The starting design is a 126-residue nanobody, modelled against a bacterial ACT domain-containing protein, of which the sequence here may be a single domain. It sits against two helices of the target and their neighbouring loops, using its framework as well as its CDR loops.

Target sequence: MTQFLLSFDTDYRASVLELLRATKGVRLVSAPAADGTVRIEIKAPNLDDETTLLRSVEEIPGVLDVRVQRH

Starting nanobody: QVQLVESGGGLVQAGDSLRLSCAASGRTFGDATMGWFRQALGKEREFVAVIIYSANKIYYTDSVKGRFTISRDNAKNTVYLQMNSLKPEDTAVYYCARTVAEPVDDDGEYKIKNYWGQGTQVTVSS

The predicted pose of the binder on its target:
């Protein structure tokens, strides 16, 4: 399972969060921050499906950036 | 540069139907997620219907399920919203959206671009 930091346009907070929660294989692992960031976990059975799921998250209207979470 | 032009809004009675169109123009090539959002007076903009390109999936917000249908014509680079059984609660400005992840000049990075239309008013009287 891979974690990402997602940034979104705060004008679209409610719709971004609703679409993230509806996306199978995506789980929110932090509360959304006031600055328009949230950590998500992407779970897919293989790398190809994971790449497709990541692309679909990036394509959610209002999403600005999705980066691998570093420790 | 991409421009999105919505059309088909208007004033109708409860129970009526409307069909919204959104044509993309300018340098719009390749595949993209497209959708419809709406903003009622005094409220935040909410999604109505979205076609997620990479997942080939359609999502509707709960209040419009069974009444609204999103579709697209890829040859015309146009997305439609068929709105049936309209209610006064559907009164809003409806915005078309297009989202793409575009590679930047540097290797390995993508920049997400969101494009929004100027909106079309839909008013449903009781």
């Amino acid at each position: 399972m891979t974690q990402f930091l997602l940034s979104f346009d705060t004008d679209y907070r409610a719709s971004v969060l609703e679409l993230l929660r509806a996306t199978k294989g995506v789980r929110l692992v932090s509360a959304p921050a006031a600055d328009g960031t949230v950590r998500i976990e992407i779970k897919a059975p293989n790398l190809d499906d994971e790449t497709t799921l990541l692309r679909s998250v990036e394509e959610i209207p209002g999403v600005l950036d999705v980066r691998v979470q570093r420790h | 540069q991409v421009q999105l032009v919505e059309s088909g809004g208007g004033l109708v009675q409860a129970g009526d139907s409307l069909r919204l169109s959104c044509a993309a123009s300018g340098r719009t090539f390749g595949d993209a997620t497209m959708g419809w959002f709406r903003q009622a007076l005094g409220k935040e903009r909410e999604f109505v219907a979205v076609i997620i390109y990479s997942a080939n999936k359609i999502y509707y917000t709960d209040s419009v399920k069974g009444r609204f249908t999103i579709s697209r014509d890829n040859a015309k680079n146009t997305v439609y919203l068929q709105m049936n059984s309209l209610k006064p609660e559907d009164t809003a400005v409806y915005y078309c959206a297009r989202t793409v992840a575009e590679p930047v000049d540097d290797d390995g990075e993508y920049k997400i671009k969101n494009y929004w239309g100027q909106g079309t008013q839909v008013t449903v009287s009781s």

Residues are numbered sequentially along each chain, not by an antibody scheme. The structures and all effects on binding are computed, so they are best read as plausible estimates that no experiment has tested.

In the binder's framework, Phe37, Arg45 and Trp116 gather around the target's Tyr12, while Phe47 and Thr61 meet the helix carrying its Glu18 and Leu19. The binder's Tyr59, in CDR2, lies on the same helix. On the target's other helix, Glu59 forms hydrogen bonds with the binder's Thr33, Tyr53 and Ser54. CDR3 reaches the target loop beyond, from Gly62 to Asp65. Each step mutates the running best, which at first is this design.

The first step puts arginine in place of Ser54, arginine in place of Tyr110 and glutamate in place of Asn114, and is predicted to be deleterious. Ser54 hydrogen-bonds to the target's Glu59 and Asn114 to the backbone of its Gly62 and Val63, whereas Tyr110 has no lasting contact. The variant cannot be placed reliably on the target, and the three mutations cannot be judged separately.

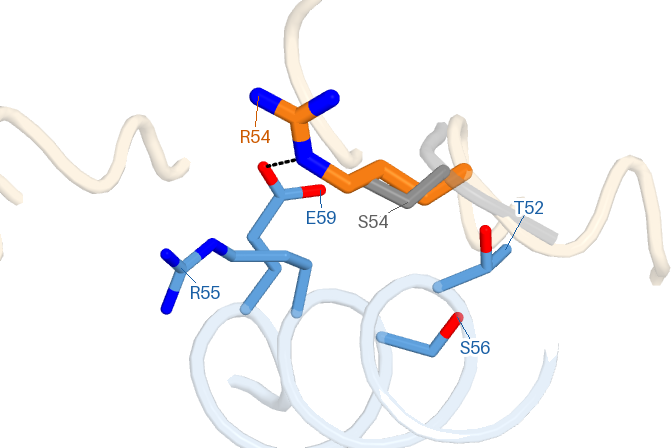
Arginine in place of Ser54 near the target's Arg55, Ser56 and Glu59, with the old side chain gray, the new one orange and target residues blue. Here and below, any dashes link polar atoms that lie close in one sampled model; a bond that most other predictions lack is treated as absent in the text.

With alanine in place of Ser54, asparagine in place of Lys57 and glutamate in place of Asn114, the design ranks far lower. Two of these remove hydrogen-bonding side chains from the interface, while Lys57 has no consistent partner on the target. The binding mode is again uncertain, so contacts cannot identify the cause.

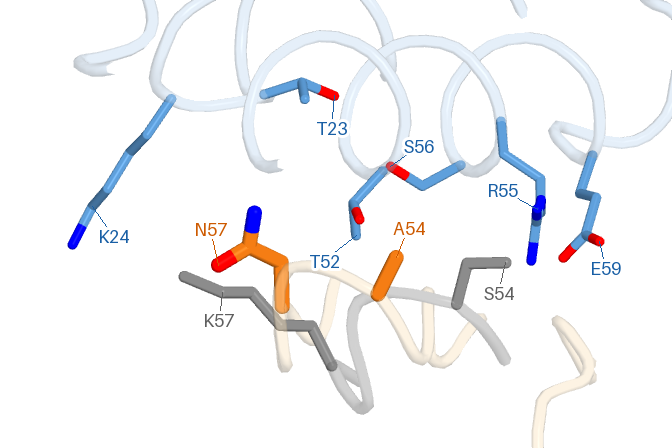
Alanine in place of Ser54 and asparagine in place of Lys57, with the target's Thr23, Lys24, Arg55 and Glu59.

Next come lysine in place of Ile52, isoleucine in place of Ser54 and leucine in place of Ala97, and predicted binding is much weaker. Ile52 rests on the target's Ser56 and Ile60, and Ala97 just brushes its Pro61. A charge at a nonpolar contact and added bulk at two small positions could each be costly, but no dependable structure emerges to test either idea.

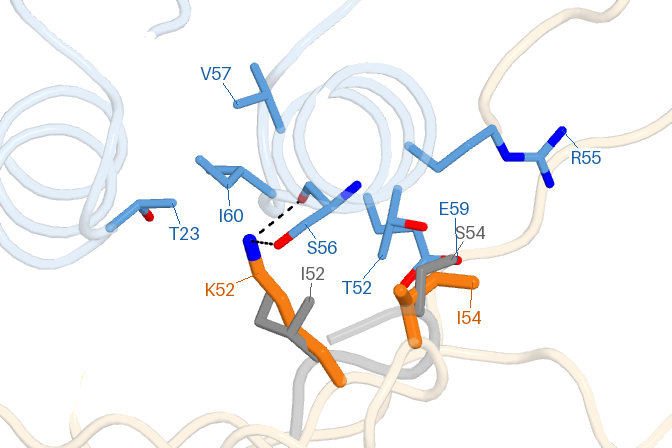
Lysine in place of Ile52 and isoleucine in place of Ser54, with the target's Ser56, Glu59 and Ile60.

Threonine in place of Tyr53 gives a poorer predicted binder. Tyr53 hydrogen-bonds to the target's Glu59 through its backbone, but the threonine hardly reaches that residue. New contacts from the binder's Val50 to the target's Leu19, and from Ser54 to the backbone of its Ser56, do not compensate. A side chain can evidently matter even where the backbone makes the bond, perhaps by shaping the loop.

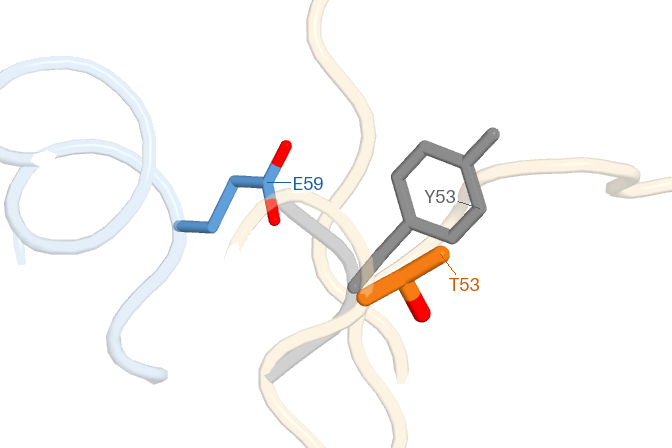
Threonine in place of Tyr53, beside the target's Glu59.

Arginine in place of Tyr59 is predicted to impair binding. The tyrosine lies against the target's Leu19 and Ala22; the arginine still meets Leu19 and hydrogen-bonds to the backbone of Ala22. However, the binder's Ile52 leaves the target's Ile60, and Tyr53 loses its bond to Glu59. A flexible, charged chain may support CDR2 less well than a ring on this nonpolar patch.

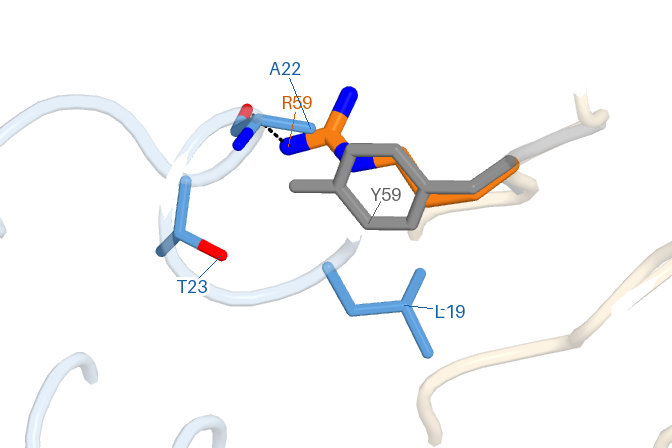
Arginine in place of Tyr59, with the target's Leu19, Ala22 and Thr23.

Arginine in place of Ala101, in CDR3, is predicted to improve binding. The alanine makes no stable contact, whereas the arginine is long enough to form a salt bridge with the target's Glu58 and lie against its Arg55. The attraction to the glutamate apparently outweighs the closeness of two positive charges. This variant becomes the running best.

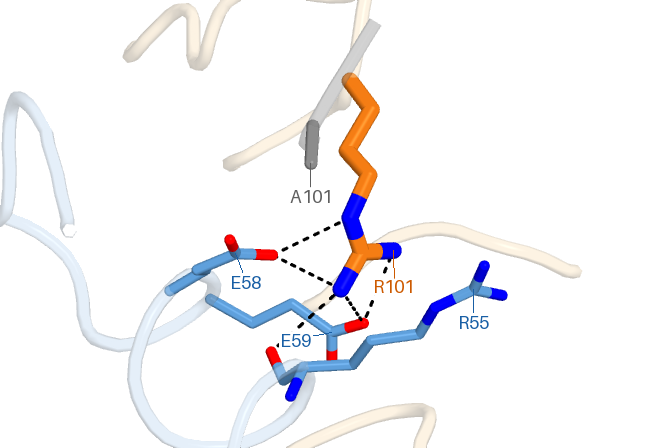
Arginine in place of Ala101, with the target's Arg55, Glu58 and Glu59.

On this background, arginine in place of Ser54 ranks far lower. The new side chain touches the target's Thr52, Arg55 and Ser56, but the serine's hydrogen bonds to Glu59 disappear, as does that of the binder's Tyr53. Like Arg101, it sits near the positive charge of Arg55, yet it gains no salt bridge in return. Both its bulk and its charge probably count against it.

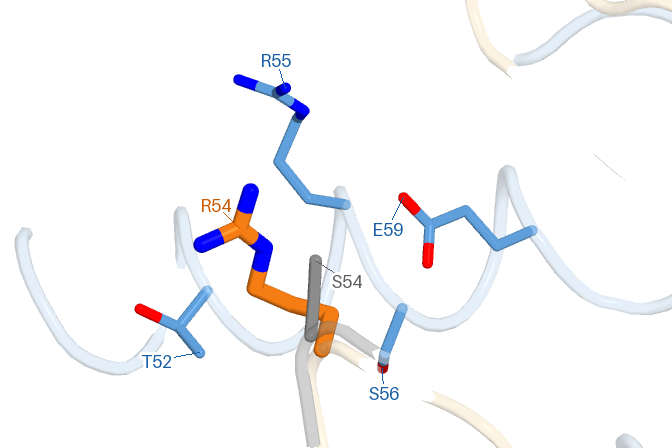
Arginine in place of Ser54, with the target's Thr52, Arg55, Ser56 and Glu59.

Predicted binding is weaker with leucine in place of Tyr59. Leucine keeps the contact with the target's Leu19 but not with Ala22, and the binder's Phe47 and Ile52 part from the target's Ser15 and Ile60, respectively. Taken with the arginine result, this suggests that the site rewards the broad surface of a ring, which a smaller hydrophobic group cannot supply.

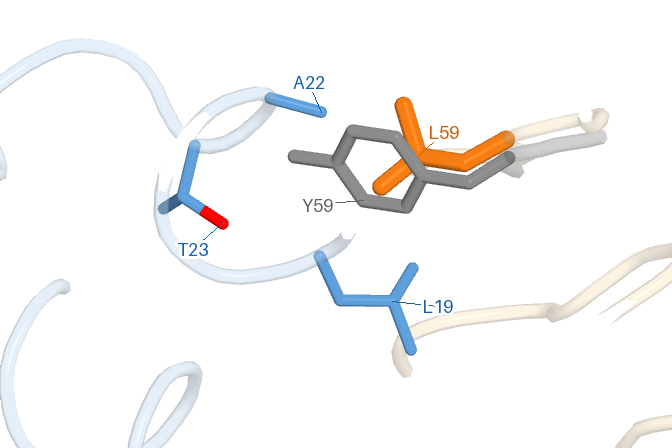
Leucine in place of Tyr59, with the target's Leu19, Ala22 and Thr23.

Combining alanine in place of Ser54, serine in place of Val100 and glutamate in place of Asn114 is predicted to be beneficial. Ala54 gives up the hydroxyl bond to the target's Glu59 but keeps the backbone bond, and the binder's neighbouring Ala55 now bonds through its backbone to the target's Ser56. Glu114 retains a hydrogen bond to the backbone of Gly62, loses the one to Val63 and settles against Pro61, while the binder's Thr33 and Val50 lose contact with that proline. Position 100 stays clear of the target with either residue.

All three mutations join the running best, though none can be credited alone. Ala54 and Glu114 also appeared in the second step, with Asn57 and without Ser100 or Arg101, so the result of a combination says little about its individual members.

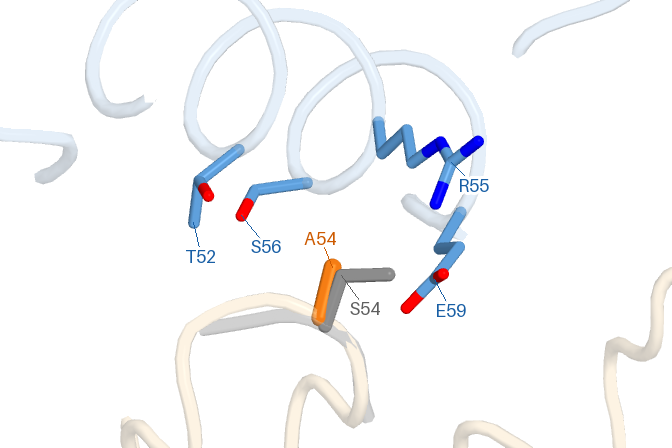
Alanine in place of Ser54, with the target's Thr52, Arg55, Ser56 and Glu59.

Valine in place of Thr99 makes a better predicted binder. The two residues are almost the same shape, with a methyl group replacing a hydroxyl. Threonine touches only the target's Glu59, while valine also meets Pro61, whose nonpolar ring plausibly prefers the methyl. Val99 is carried forward.

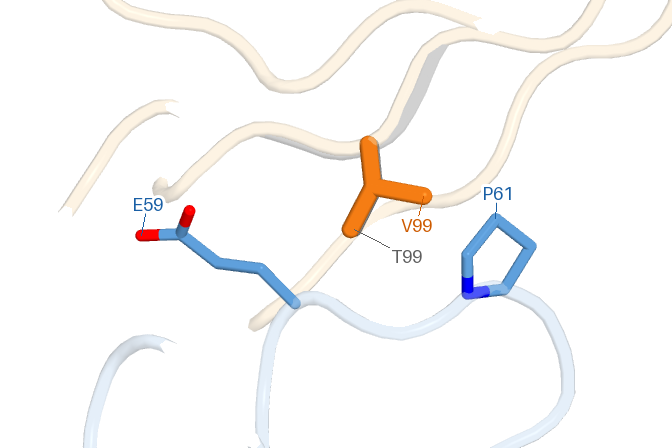
Valine in place of Thr99, with the target's Glu59 and Pro61.

Isoleucine in place of Thr33, in CDR1, is predicted to be strongly deleterious. This threonine both touches the target's Glu59 and hydrogen-bonds to it, which sets it apart from the one just replaced. Isoleucine is larger and has no hydroxyl to offer the glutamate. That is a likely explanation, although the variant has no trustworthy modelled position on the target.

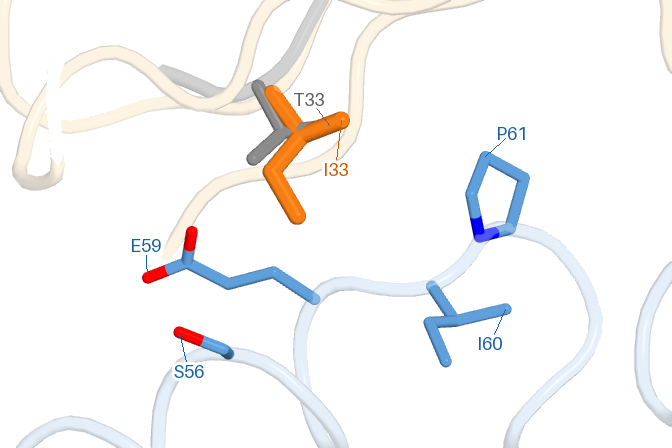
Isoleucine in place of Thr33, laid onto the earlier design's pose, with the target's Ser56, Glu59, Ile60 and Pro61.

With glutamine in place of Ala54, predicted binding is far weaker. Glutamine spreads over the target's Arg55, Ser56 and Glu59 and hydrogen-bonds to the last through its side chain. Yet positions 53 and 54 both lose their backbone bonds to Glu59, and Arg101 loses a bond it has by now formed to the backbone of Arg55. Since neutral glutamine, like arginine, disrupts the backbone bonds, size seems to be the main constraint here.

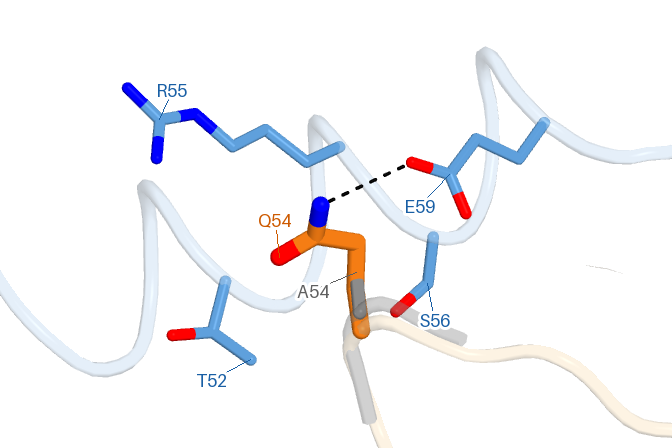
Glutamine in place of Ala54, with the target's Thr52, Arg55, Ser56 and Glu59.

A step with serine in place of Thr33, leucine in place of Ile52 and proline in place of Ile112 ranks much lower. Locally, little seems lost: Ser33 preserves the hydrogen bond to the target's Glu59, Leu52 keeps Ser56 and Ile60 while adding Glu59, and Pro112 rests on Glu58, which Ile112 now only grazes. The binder's Arg101, however, loses its hold on Arg55 and a salt bridge it has acquired with Glu59. That may explain the drop, but it cannot be traced to one mutation.

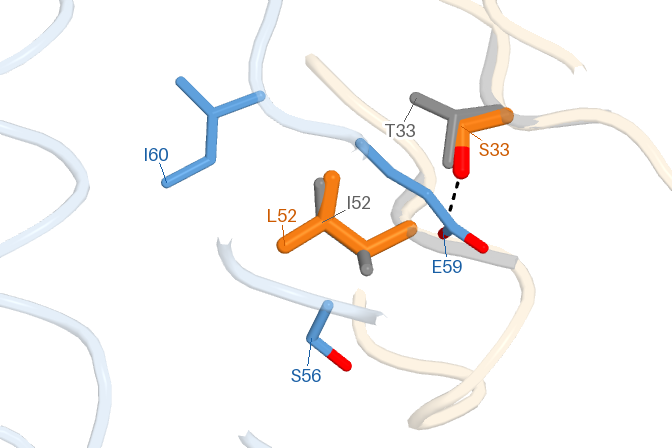
Leucine in place of Ile52 and serine in place of Thr33, with the target's Ser56, Glu59 and Ile60.

Restoring alanine in place of Arg101 is predicted to impair binding severely. The salt bridges to the target's Glu58 and Glu59 vanish along with the contacts to Arg55, and a new contact between the binder's Ala54 and the target's Ser56 does not make up for them. This single reversal indicates that the design still depends on the arginine after the later mutations.

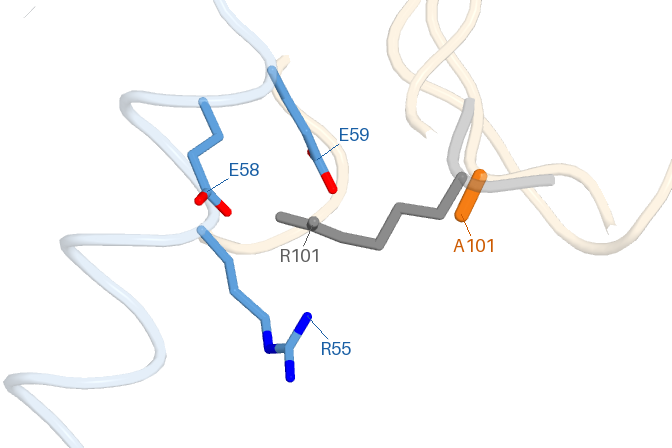
Alanine in place of Arg101, with the target's Arg55, Glu58 and Glu59.

Phenylalanine in place of Tyr53, tryptophan in place of Ile112 and aspartate in place of Glu114 together yield a poorer predicted binder. Phe53 keeps the backbone bond to the target's Glu59, and Trp112 covers Glu58 and Glu59. The shorter Asp114 still bonds to the backbone of Gly62 but no longer rests on Pro61. Elsewhere, the binder's Ala55 loses its bond to Ser56, and Arg101 its packing and hydrogen bond with Arg55. The tryptophan may crowd Arg101, though its effect is not isolated.

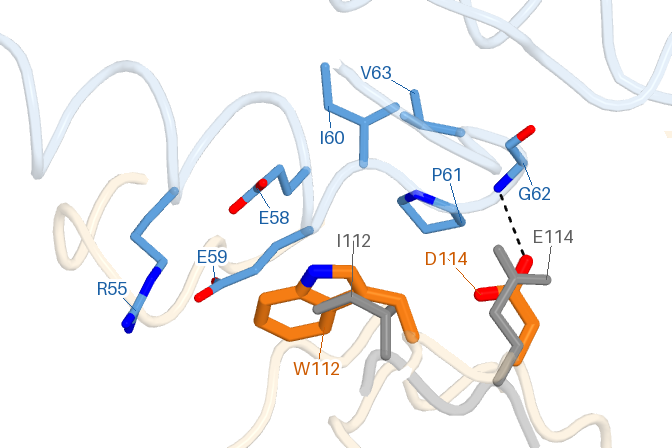
Aspartate in place of Glu114 and tryptophan in place of Ile112, with the target's Glu58, Glu59, Pro61 and Gly62.

Glutamate in place of Arg101 ranks far lower. It puts a negative charge where the arginine paired with the target's Glu58 and Glu59. The modelled complex is too uncertain to yield contacts, but repulsion is a reasonable inference, and the nearby positive charge of the target's Arg55 does not appear to rescue it.

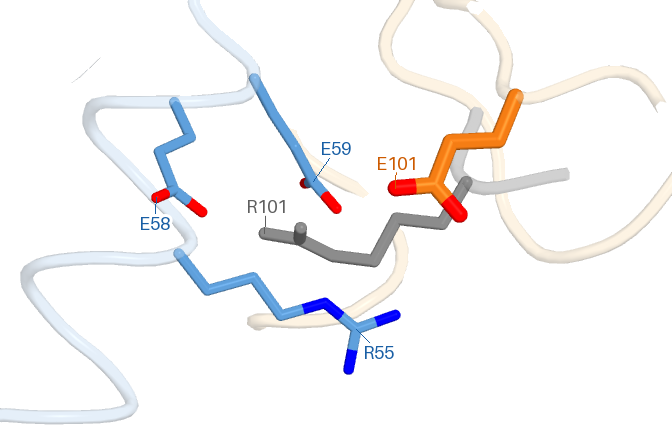
Glutamate in place of Arg101, with the target's Arg55, Glu58 and Glu59.

The best design overall is the one reached with valine in place of Thr99. It differs from the start in carrying Ala54, Val99, Ser100, Arg101 and Glu114, ranks far higher, and has a confidently predicted interface.

Final design: QVQLVESGGGLVQAGDSLRLSCAASGRTFGDATMGWFRQALGKEREFVAVIIYAANKIYYTDSVKGRFTISRDNAKNTVYLQMNSLKPEDTAVYYCARVSREPVDDDGEYKIKEYWGQGTQVTVSS

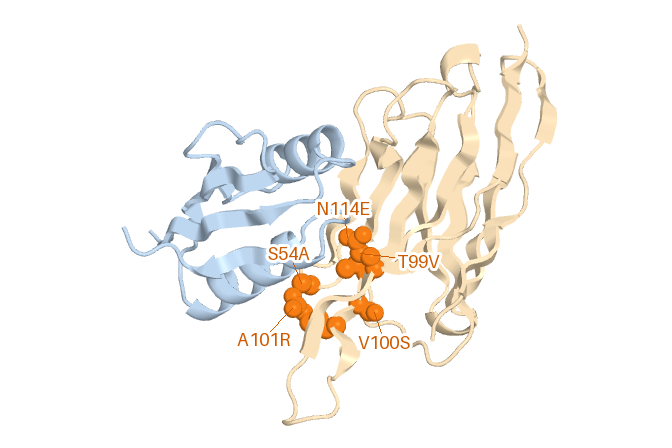
The whole final complex, with the target pale blue, the binder pale orange and the side chains that differ from the start as orange spheres.

The predictions favor a binder organized around the target's Glu58 and Glu59. They call for a long, positive side chain at binder position 101, a small hydroxyl-bearing one at 33, and a CDR2 backbone close enough to bond to Glu59, apparently helped by an aromatic residue at 53 and a small one at 54. Nonpolar contacts complete the site, with valine at 99 against the target's Pro61, isoleucine at 52 against Ile60, and tyrosine at 59 across Leu19, Ala22 and Thr23. Glutamate fits at 114, although it was never tested alone, and the framework contacts around the target's Tyr12 and Glu18 persist without having been varied.

The predictions disfavor long side chains at binder position 54, isoleucine at 33, arginine or leucine at 59, threonine at 53, and alanine or glutamate at 101. New local contacts tend not to pay when they come at the expense of the CDR2 backbone bonds or the hold of Arg101 on the target.